The target is the bacterial phosphocarrier protein HPr.

Target sequence: MPEIIDSKHPEAVVTIRNRKGLHARASAQFVKCAERFKANVTVTRDGVSVGGTSIMGLMMLAAGPGVTLHMSAQGAEGPEAIEALVALVEAGFGEDMCEEI

Starting nanobody, numbered sequentially along the chain: QVQLVESGGGLVQPGGSLRLSCAASGFTFHDYDMTWVRQAPGKGPEWIATIDYDGDKYYADSTKGRFTISRDNAKNTLYLQMTSLKPEDTALYYCARVDRDSETGEPRLYRGPGTQVTVSS

Modelled complex:
């Protein structure tokens, strides 16, 4: 279950649901979403952190279906950014979802 | 052994066109998404375009409308048609297969040595 923890340093943990994971299209969708907000987004997998506006960084996290990601945001619109990104990830980036999750 | 070899780069004037090719071998080409990436001096790698195994195409905003990715699965070849080239497009262009190691889940990047594109008057 994704969680939004607090308004000063909003963060959430999400699970990748789409069959292709954080491939090029999904990563580009993530970046487009993050860029809508006055917030600096960080995405972390297994201790490796990348910027939420780096398509290559997101792809290189190699997050496939079932992988959990930690997302955090700092800035005036941090909570809004996290809420929007949680919704995007939970919707599988609008792609075919893997039912085994 | 996965091998990717790019060609078609060169020196062009602003507004010009180039067509890059990437010859693939050592894997079942039609099963994989393929990607073009560029890297300008002193900058990090920049994703340009991806064509998935089904032929759907995705482009970075910086090159949208000017670059076209395509593939010929019978020839195991990936293409990038570039038009309306700008000095900002000067970079080393390489094709890549980005996926996960099936056993470890670790990211894998297979790339060629790249082909230089230089846009200058």
């Amino acid at each position: 279950m994704p969680e939004i923890i607090d308004s000063k340093h909003p963060e959430a943990v999400v699970t990748i649901r789409n069959r292709k994971g954080l491939h090029a299209r999904a990563s580009a969708q993530f970046v487009k979403c993050a860029e809508r907000f006055k917030a600096n987004v960080t995405v972390t997998r297994d201790g490796v952190s990348v910027g939420g506006t780096s398509i290559m960084g997101l792809m290189m996290l190699a997050a496939g279906p079932g992988v959990t990601l930690h997302m955090s945001a700092q800035g005036a619109e941090g909570p809004e950014a996290i809420e929007a990104l949680v919704a995007l990830v939970e919707a599988g980036f609008g792609e075919d979802m893997c039912e085994e999750i | 052994q996965v091998q990717l070899v790019e060609s078609g780069g060169g020196l062009v004037q602003p507004g010009g066109s180039l067509r890059l090719s990437c010859a693939a071998s050592g894997f079942t080409f039609h099963d994989y998404d393929m990607t073009w990436v560029r890297q300008a001096p002193g900058k990090g790698p920049e994703w340009i375009a991806t064509i998935d195994y089904d032929g759907d195409k995705y482009y970075a905003d910086s090159t949208k409308g000017r670059f076209t990715i395509s593939r010929d699965n019978a020839k195991n070849t990936l293409y990038l048609q570039m038009t309306s080239l700008k000095p900002e497009d000067t970079a080393l262009y390489y094709c890549a297969r980005v996926d996960r190691d099936s056993e470890t889940g670790e990211p894998r990047l297979y790339r060629g040595p790249g082909t230089q594109v230089t846009v200058s008057s």

Every structure and binding outcome described here comes from computational prediction, not from measurement.

## Round 1: P107I

In the binder's CDR3 loop, P107 rests against target M60 and A62. What happens if it becomes isoleucine?

Prediction: Binding is predicted to weaken sharply, and the starting sequence remains the working design. The variant has no reliable placement on HPr, so its contacts cannot be read. Proline restricts the backbone and may help hold this loop in shape.

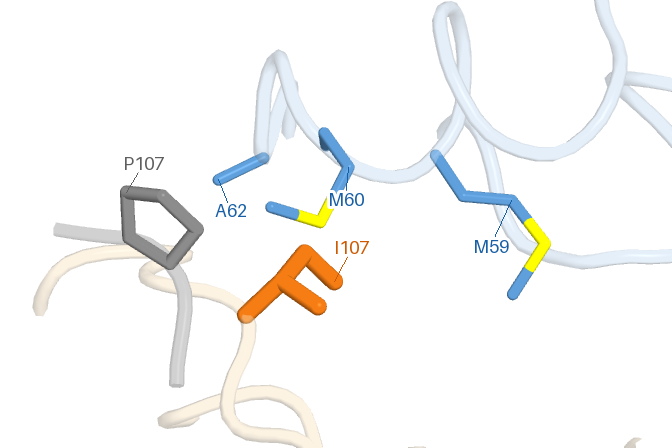
P107I beside target M59, M60 and A62, with the old side chain gray, the new one orange and target residues blue. Each close-up shows one of several predicted models, with close polar atoms joined by dashes; a bond that most other predictions lack is treated as absent in the text.

## Round 2: R100L

Also in CDR3, R100 touches target A62. How does leucine, shorter and uncharged, compare?

Prediction: R100L is predicted to weaken binding and is dropped. The modelled complex is too uncertain to show why, though arginine's reach or polar tip may matter.

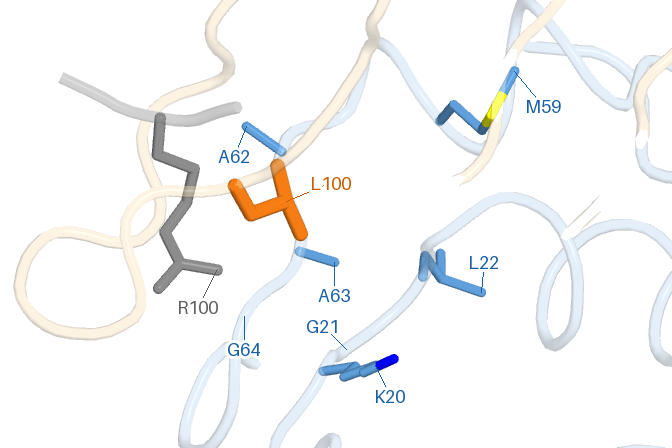
R100L near target K20, G21, M59, A62 and G64.

## Round 3: Y58D and P107F

Y58 in CDR2 lies against target R25, while binder P107 meets target M60 and A62. What do aspartate at 58 and phenylalanine at 107 do together?

Prediction: The pair is predicted to weaken binding greatly, and neither edit stays. No trustworthy pose emerges, and the two effects cannot be separated.

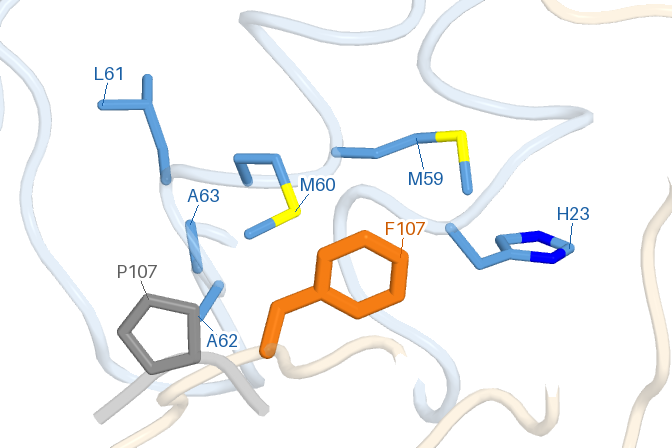
P107F laid onto the earlier pose, near target M59, M60, L61 and A62.

## Round 4: Y53H and G105I

CDR2's Y53 leans on target K20, and CDR3's G105 only grazes target R45 and A62. What if they become histidine and isoleucine?

Prediction: Much weaker binding is predicted, so both are set aside. The binder's position becomes uncertain. Replacing a flexible glycine with a branched residue could strain the loop, but the histidine may also be responsible.

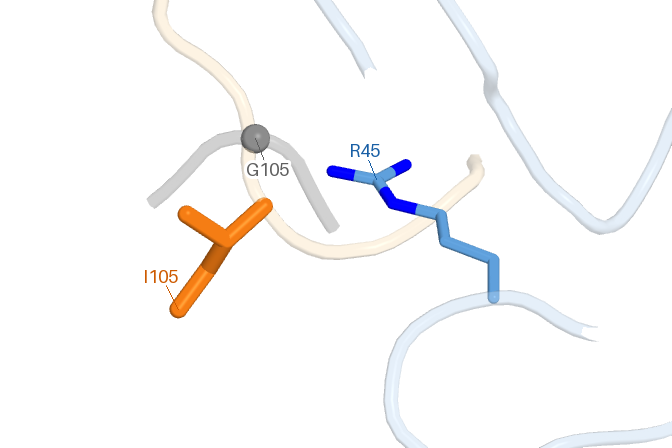
G105I laid onto the earlier pose, beside target R45.

## Round 5: D33W

D33 in CDR1 makes only glancing contact with target K20 and H23. How does a large tryptophan fare here?

Prediction: D33W is predicted to weaken binding severely and is not kept. Without a dependable pose, one can only suggest that this polar spot suits a small acid better than a bulky ring.

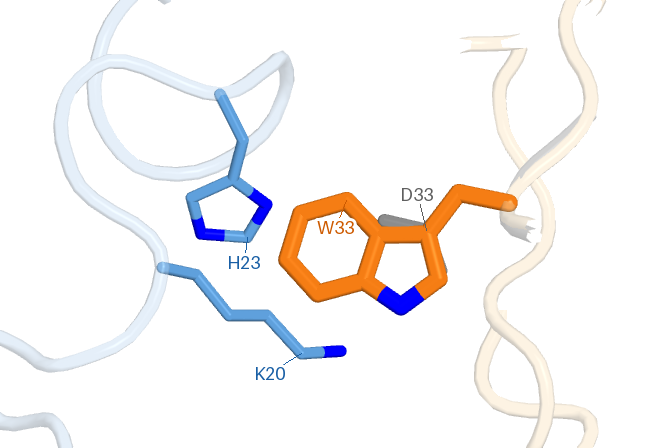
D33W laid onto the earlier pose, with target K20 and H23.

## Round 6: T50M

T50 in CDR2 sits against A24, on a target helix. What does the longer, flexible methionine do?

Prediction: It is predicted to weaken binding by a wide margin, so threonine stays. The variant finds no convincing arrangement on HPr, perhaps because space here is limited.

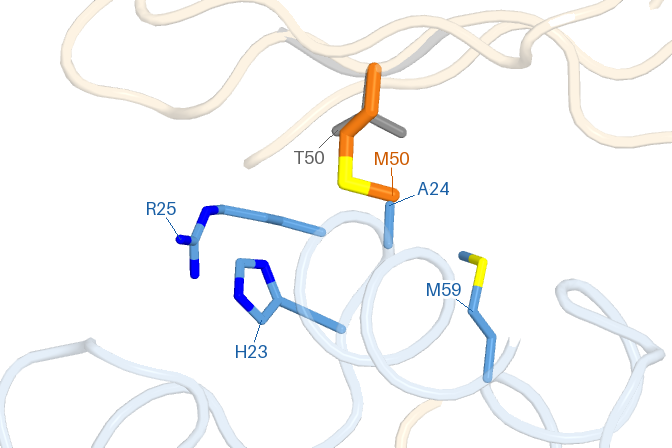
T50M laid onto the earlier pose, near target H23, A24, R25 and M59.

## Round 7: T50F and D52W

Binder T50 touches target A24, and its CDR2 neighbor D52 forms a salt bridge with target K20. What if both turn aromatic?

Prediction: Binding is again predicted to weaken greatly, and both edits are dropped. The pose is unresolved, and either the added bulk or the lost charge could contribute.

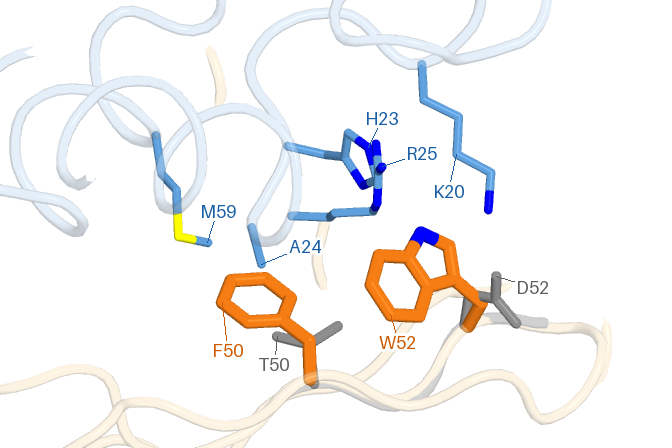
T50F and D52W laid onto the earlier pose, near target K20, H23, A24 and M59.

## Round 8: D52W

What does D52W do alone, replacing the binder aspartate that pairs with target K20?

Prediction: This edit by itself is predicted to weaken binding sharply, and D52 stays. There is no reliable complex to inspect, but tryptophan cannot form a salt bridge and needs far more room. The previous round therefore says little about T50F.

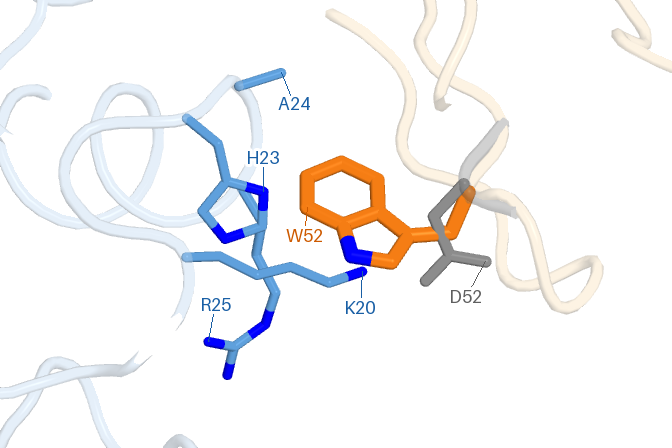
D52W laid onto the earlier pose, near target K20, H23, A24 and R25.

## Round 9: V98F

V98 in CDR3 contacts M59 on a target helix. What comes of enlarging it to phenylalanine?

Prediction: V98F is predicted to strengthen binding and joins the working design. The ring reaches target M56, M59 and M60. Elsewhere, binder P45 gains contact with target M56, and binder R100 with target G64. Flexible methionines fit well around aromatic rings, so phenylalanine probably covers this hydrophobic patch more fully than valine.

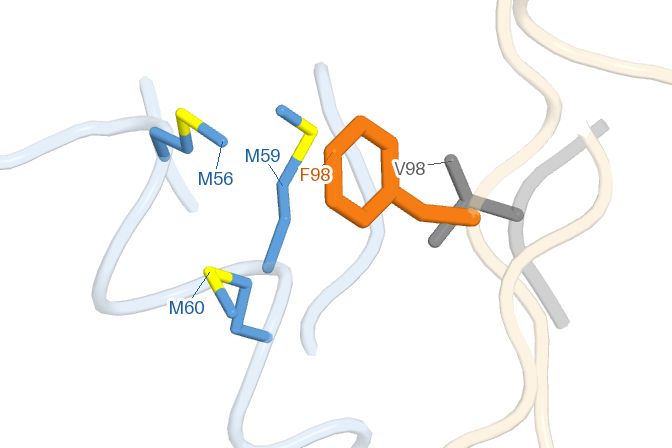
V98F with target M56, M59 and M60.

## Round 10: R100L

With F98 in place, binder R100 hydrogen-bonds to the backbone of target R19 and K20 and lies against target A62 and G64. How does leucine do in this setting?

Prediction: Binding is predicted to weaken greatly, so arginine remains. Of those contacts, L100 keeps only target A62. Its side chain cannot donate hydrogen bonds, a likely reason for the loss.

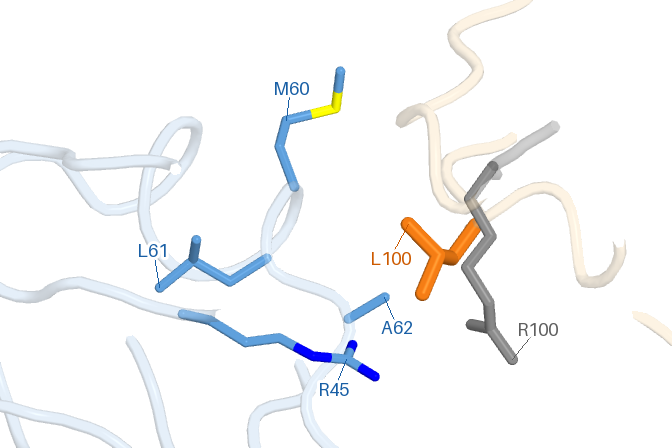
R100L, with the old binder laid onto the new pose, near target R45, M60, L61 and A62.

## Round 11: H30S and Y53Q

H30 in CDR1 has no consistent contact with HPr, while binder Y53 rests on target K20. What do serine at 30 and glutamine at 53 bring?

Prediction: Together they are predicted to strengthen binding, and both are carried forward. Q53 hydrogen-bonds to target K20, while S30 still has no steady partner. Binder Y58 gains target I55, though binder D33 loses a hydrogen bond to target H23 and binder T50 leaves target A24. The glutamine's bond is a plausible cause, but neither edit is tested alone.

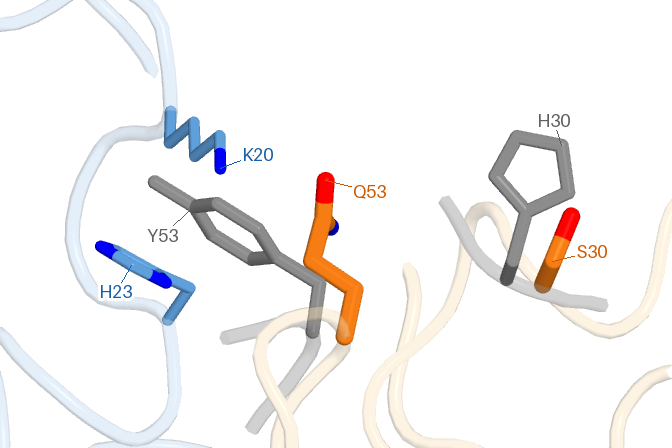
Y53Q and H30S, with target K20 and H23.

## Round 12: T50W

Binder T50 now just brushes target A24 and M59. What happens with tryptophan in its place?

Prediction: T50W is predicted to weaken binding heavily and is discarded. W50 contacts both residues, but the binder shifts. Its P107 picks up target M60, while its D33 and Q53 lose hydrogen bonds to the target's A24 backbone and K20, and its F98 loses target M56. The ring seems to fit only by displacing the surrounding interface.

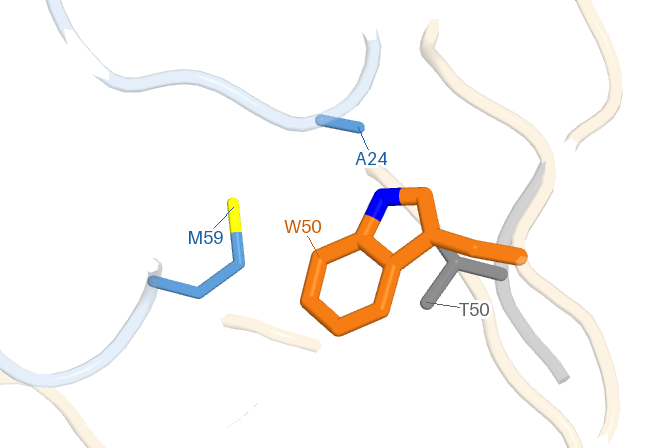
T50W with target A24 and M59.

## Round 13: L109S

L109 in CDR3 makes no lasting contact with HPr. Does changing it to a small, polar serine matter?

Prediction: L109S is predicted to strengthen binding greatly and enters the working design. S109 has no steady target contact either, but nearby P107 gains target R45 and L61. The effect may be indirect, through the way CDR3 settles, since contacts at 109 do not explain it.

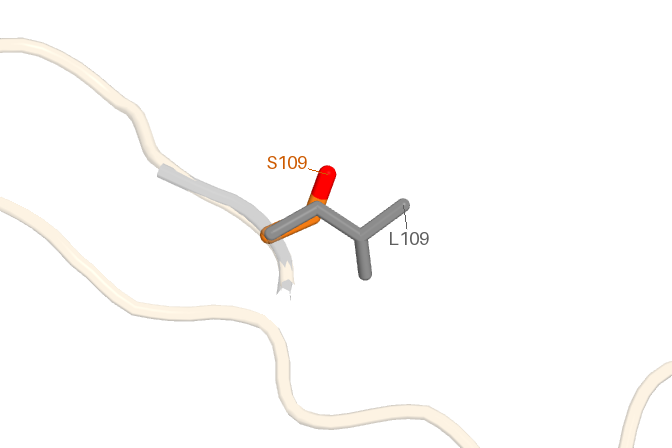
L109S, with no target residue close enough to be drawn.

## Round 14: Q53D and R100W

Binder Q53 hydrogen-bonds to target K20. Binder R100 bonds to that lysine's backbone and touches target A62 and G64. What if they become aspartate and tryptophan?

Prediction: The combination is predicted to weaken binding sharply and is not kept. D53 forms a salt bridge with target K20, and W100 spreads over target K20, G21 and A62 through P65. However, the backbone hydrogen bond is gone, and binder E106 comes near the like-charged target D46. These costs may outweigh the broader contact, though neither edit can be singled out.

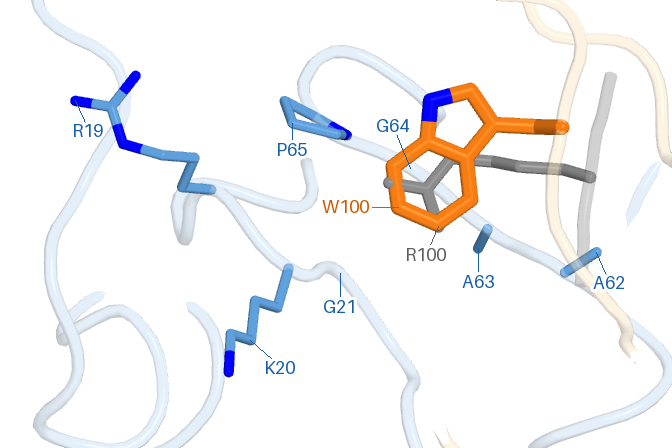
R100W among target R19, K20, G21 and A62 through P65.

## Round 15: T50L

In the working design, T50 rests against target M59. How does hydrophobic leucine compare?

Prediction: Far weaker binding is predicted, and threonine is retained. L50 meets target A24 instead, and binder P107 loses target R45 and L61. As with methionine and tryptophan, a larger side chain here probably disturbs how the binder sits.

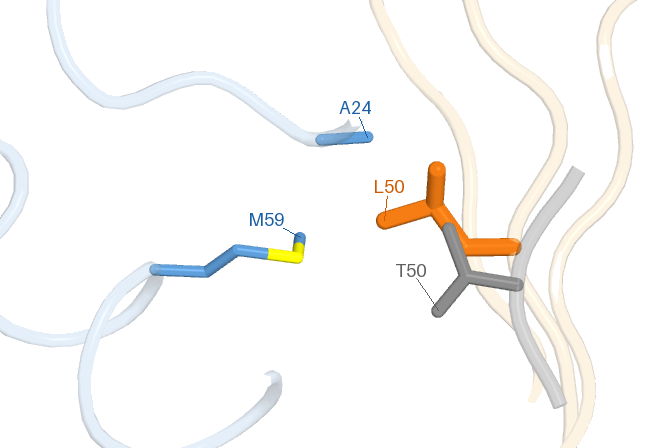
T50L with target A24 and M59.

## Round 16: R100V

Binder R100 links the target's K20 backbone with its A62 and G64. What does compact valine do there?

Prediction: R100V is predicted to weaken binding greatly and is dropped. Valine still touches target A62 and G64 but makes no hydrogen bond. Binder T50 and F98 both lose target M59, and binder G105 loses its backbone bond to target R45. As with leucine and tryptophan, packing apparently cannot replace arginine's bond to the backbone.

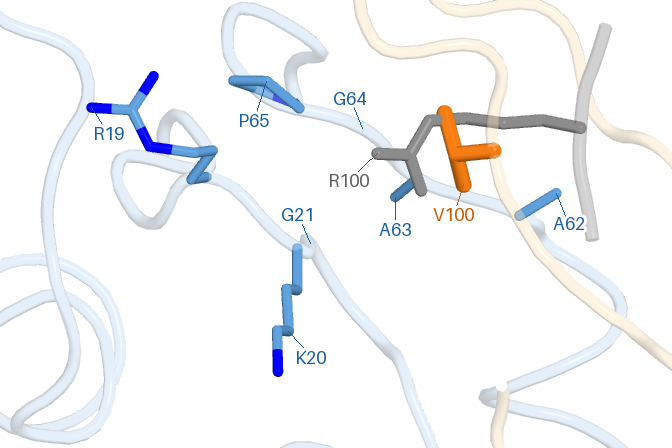
R100V near target K20, G21, A62 and G64.

## Round 17: Y58E

Binder Y58 now lies across A24, A28 and I55 on the target's helices. What follows from swapping its ring for a charged glutamate?

Prediction: Binding is predicted to weaken steeply, so tyrosine stays. E58 touches target R25 instead. Binder D33 and D52 gain salt bridges to target K20, but D33 lets go of target A24, and binder T50 moves from target M59 to A24. Glutamate is probably a poor match for the nonpolar surface that tyrosine covers.

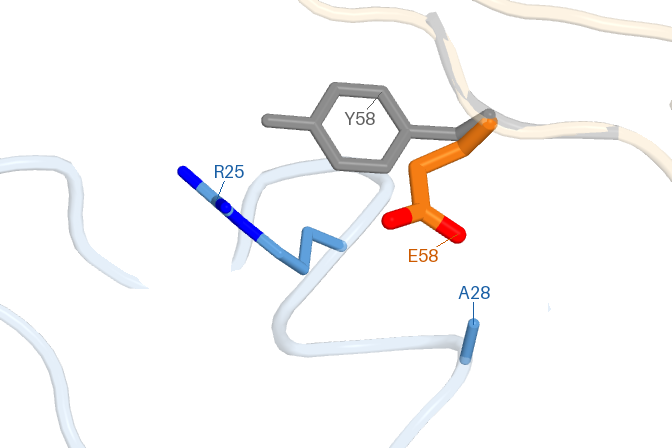
Y58E, with the old binder laid onto the new pose, near target R25 and A28.

## Round 18: Y58V and F98N

Binder Y58 covers target A24, A28 and I55, and binder F98 covers target M56, M59 and M60. How do the smaller valine and asparagine fare?

Prediction: These edits are predicted to weaken binding severely, and neither is kept. V58 touches target A24 and R25, and N98 only target M60. Binder D33 and R100 also lose their hydrogen bonds to the target backbone. Reduced hydrophobic coverage is a likely cause, though each edit's share is unknown.

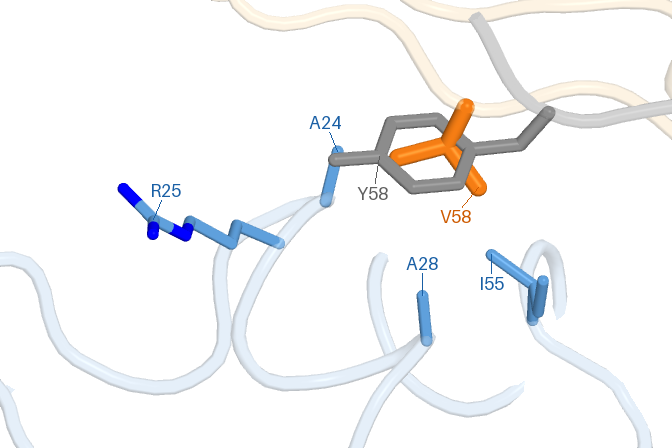
Y58V with target A24, R25, A28 and I55.

## What the predictions favor

The best design of the series carries H30S, Y53Q, V98F and L109S, and is predicted to bind far more strongly than the start.

Final sequence: QVQLVESGGGLVQPGGSLRLSCAASGFTFSDYDMTWVRQAPGKGPEWIATIDQDGDKYYADSTKGRFTISRDNAKNTLYLQMTSLKPEDTALYYCARFDRDSETGEPRSYRGPGTQVTVSS

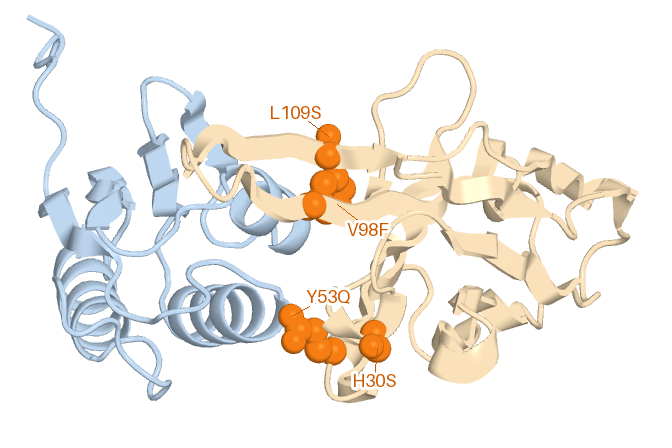
The final complex, with the target pale blue, the binder pale orange and side chains that differ from the start as orange spheres.

The predictions favor hydrophobic cover for HPr's helices. Binder F98 spans target M56, M59 and M60, and binder Y58 covers target A24, A28 and I55, with an aromatic ring preferred at both positions. The framework's V37 and W47, never edited here, also contact target M56.

Around this center, they favor well-placed hydrogen bonds. The binder's small, acidic D33 reaches the backbone of target A24, its long R100 the backbone of target K20, and its polar Q53 that same lysine. In CDR3, the backbone of G105 bonds to target R45, and P107 fits against target R45, L61 and A62. Serine is preferred to leucine at binder position 109, despite making no steady contact.

The predictions argue against enlarging the binder's T50, putting tryptophan at its D33 or D52, trading its R100 for a hydrophobic residue, or giving up its P107 or the rings at 58 and 98. In these models, a new salt bridge or wider contact at one spot is no guarantee of stronger binding when existing hydrogen bonds and packing are lost along the way.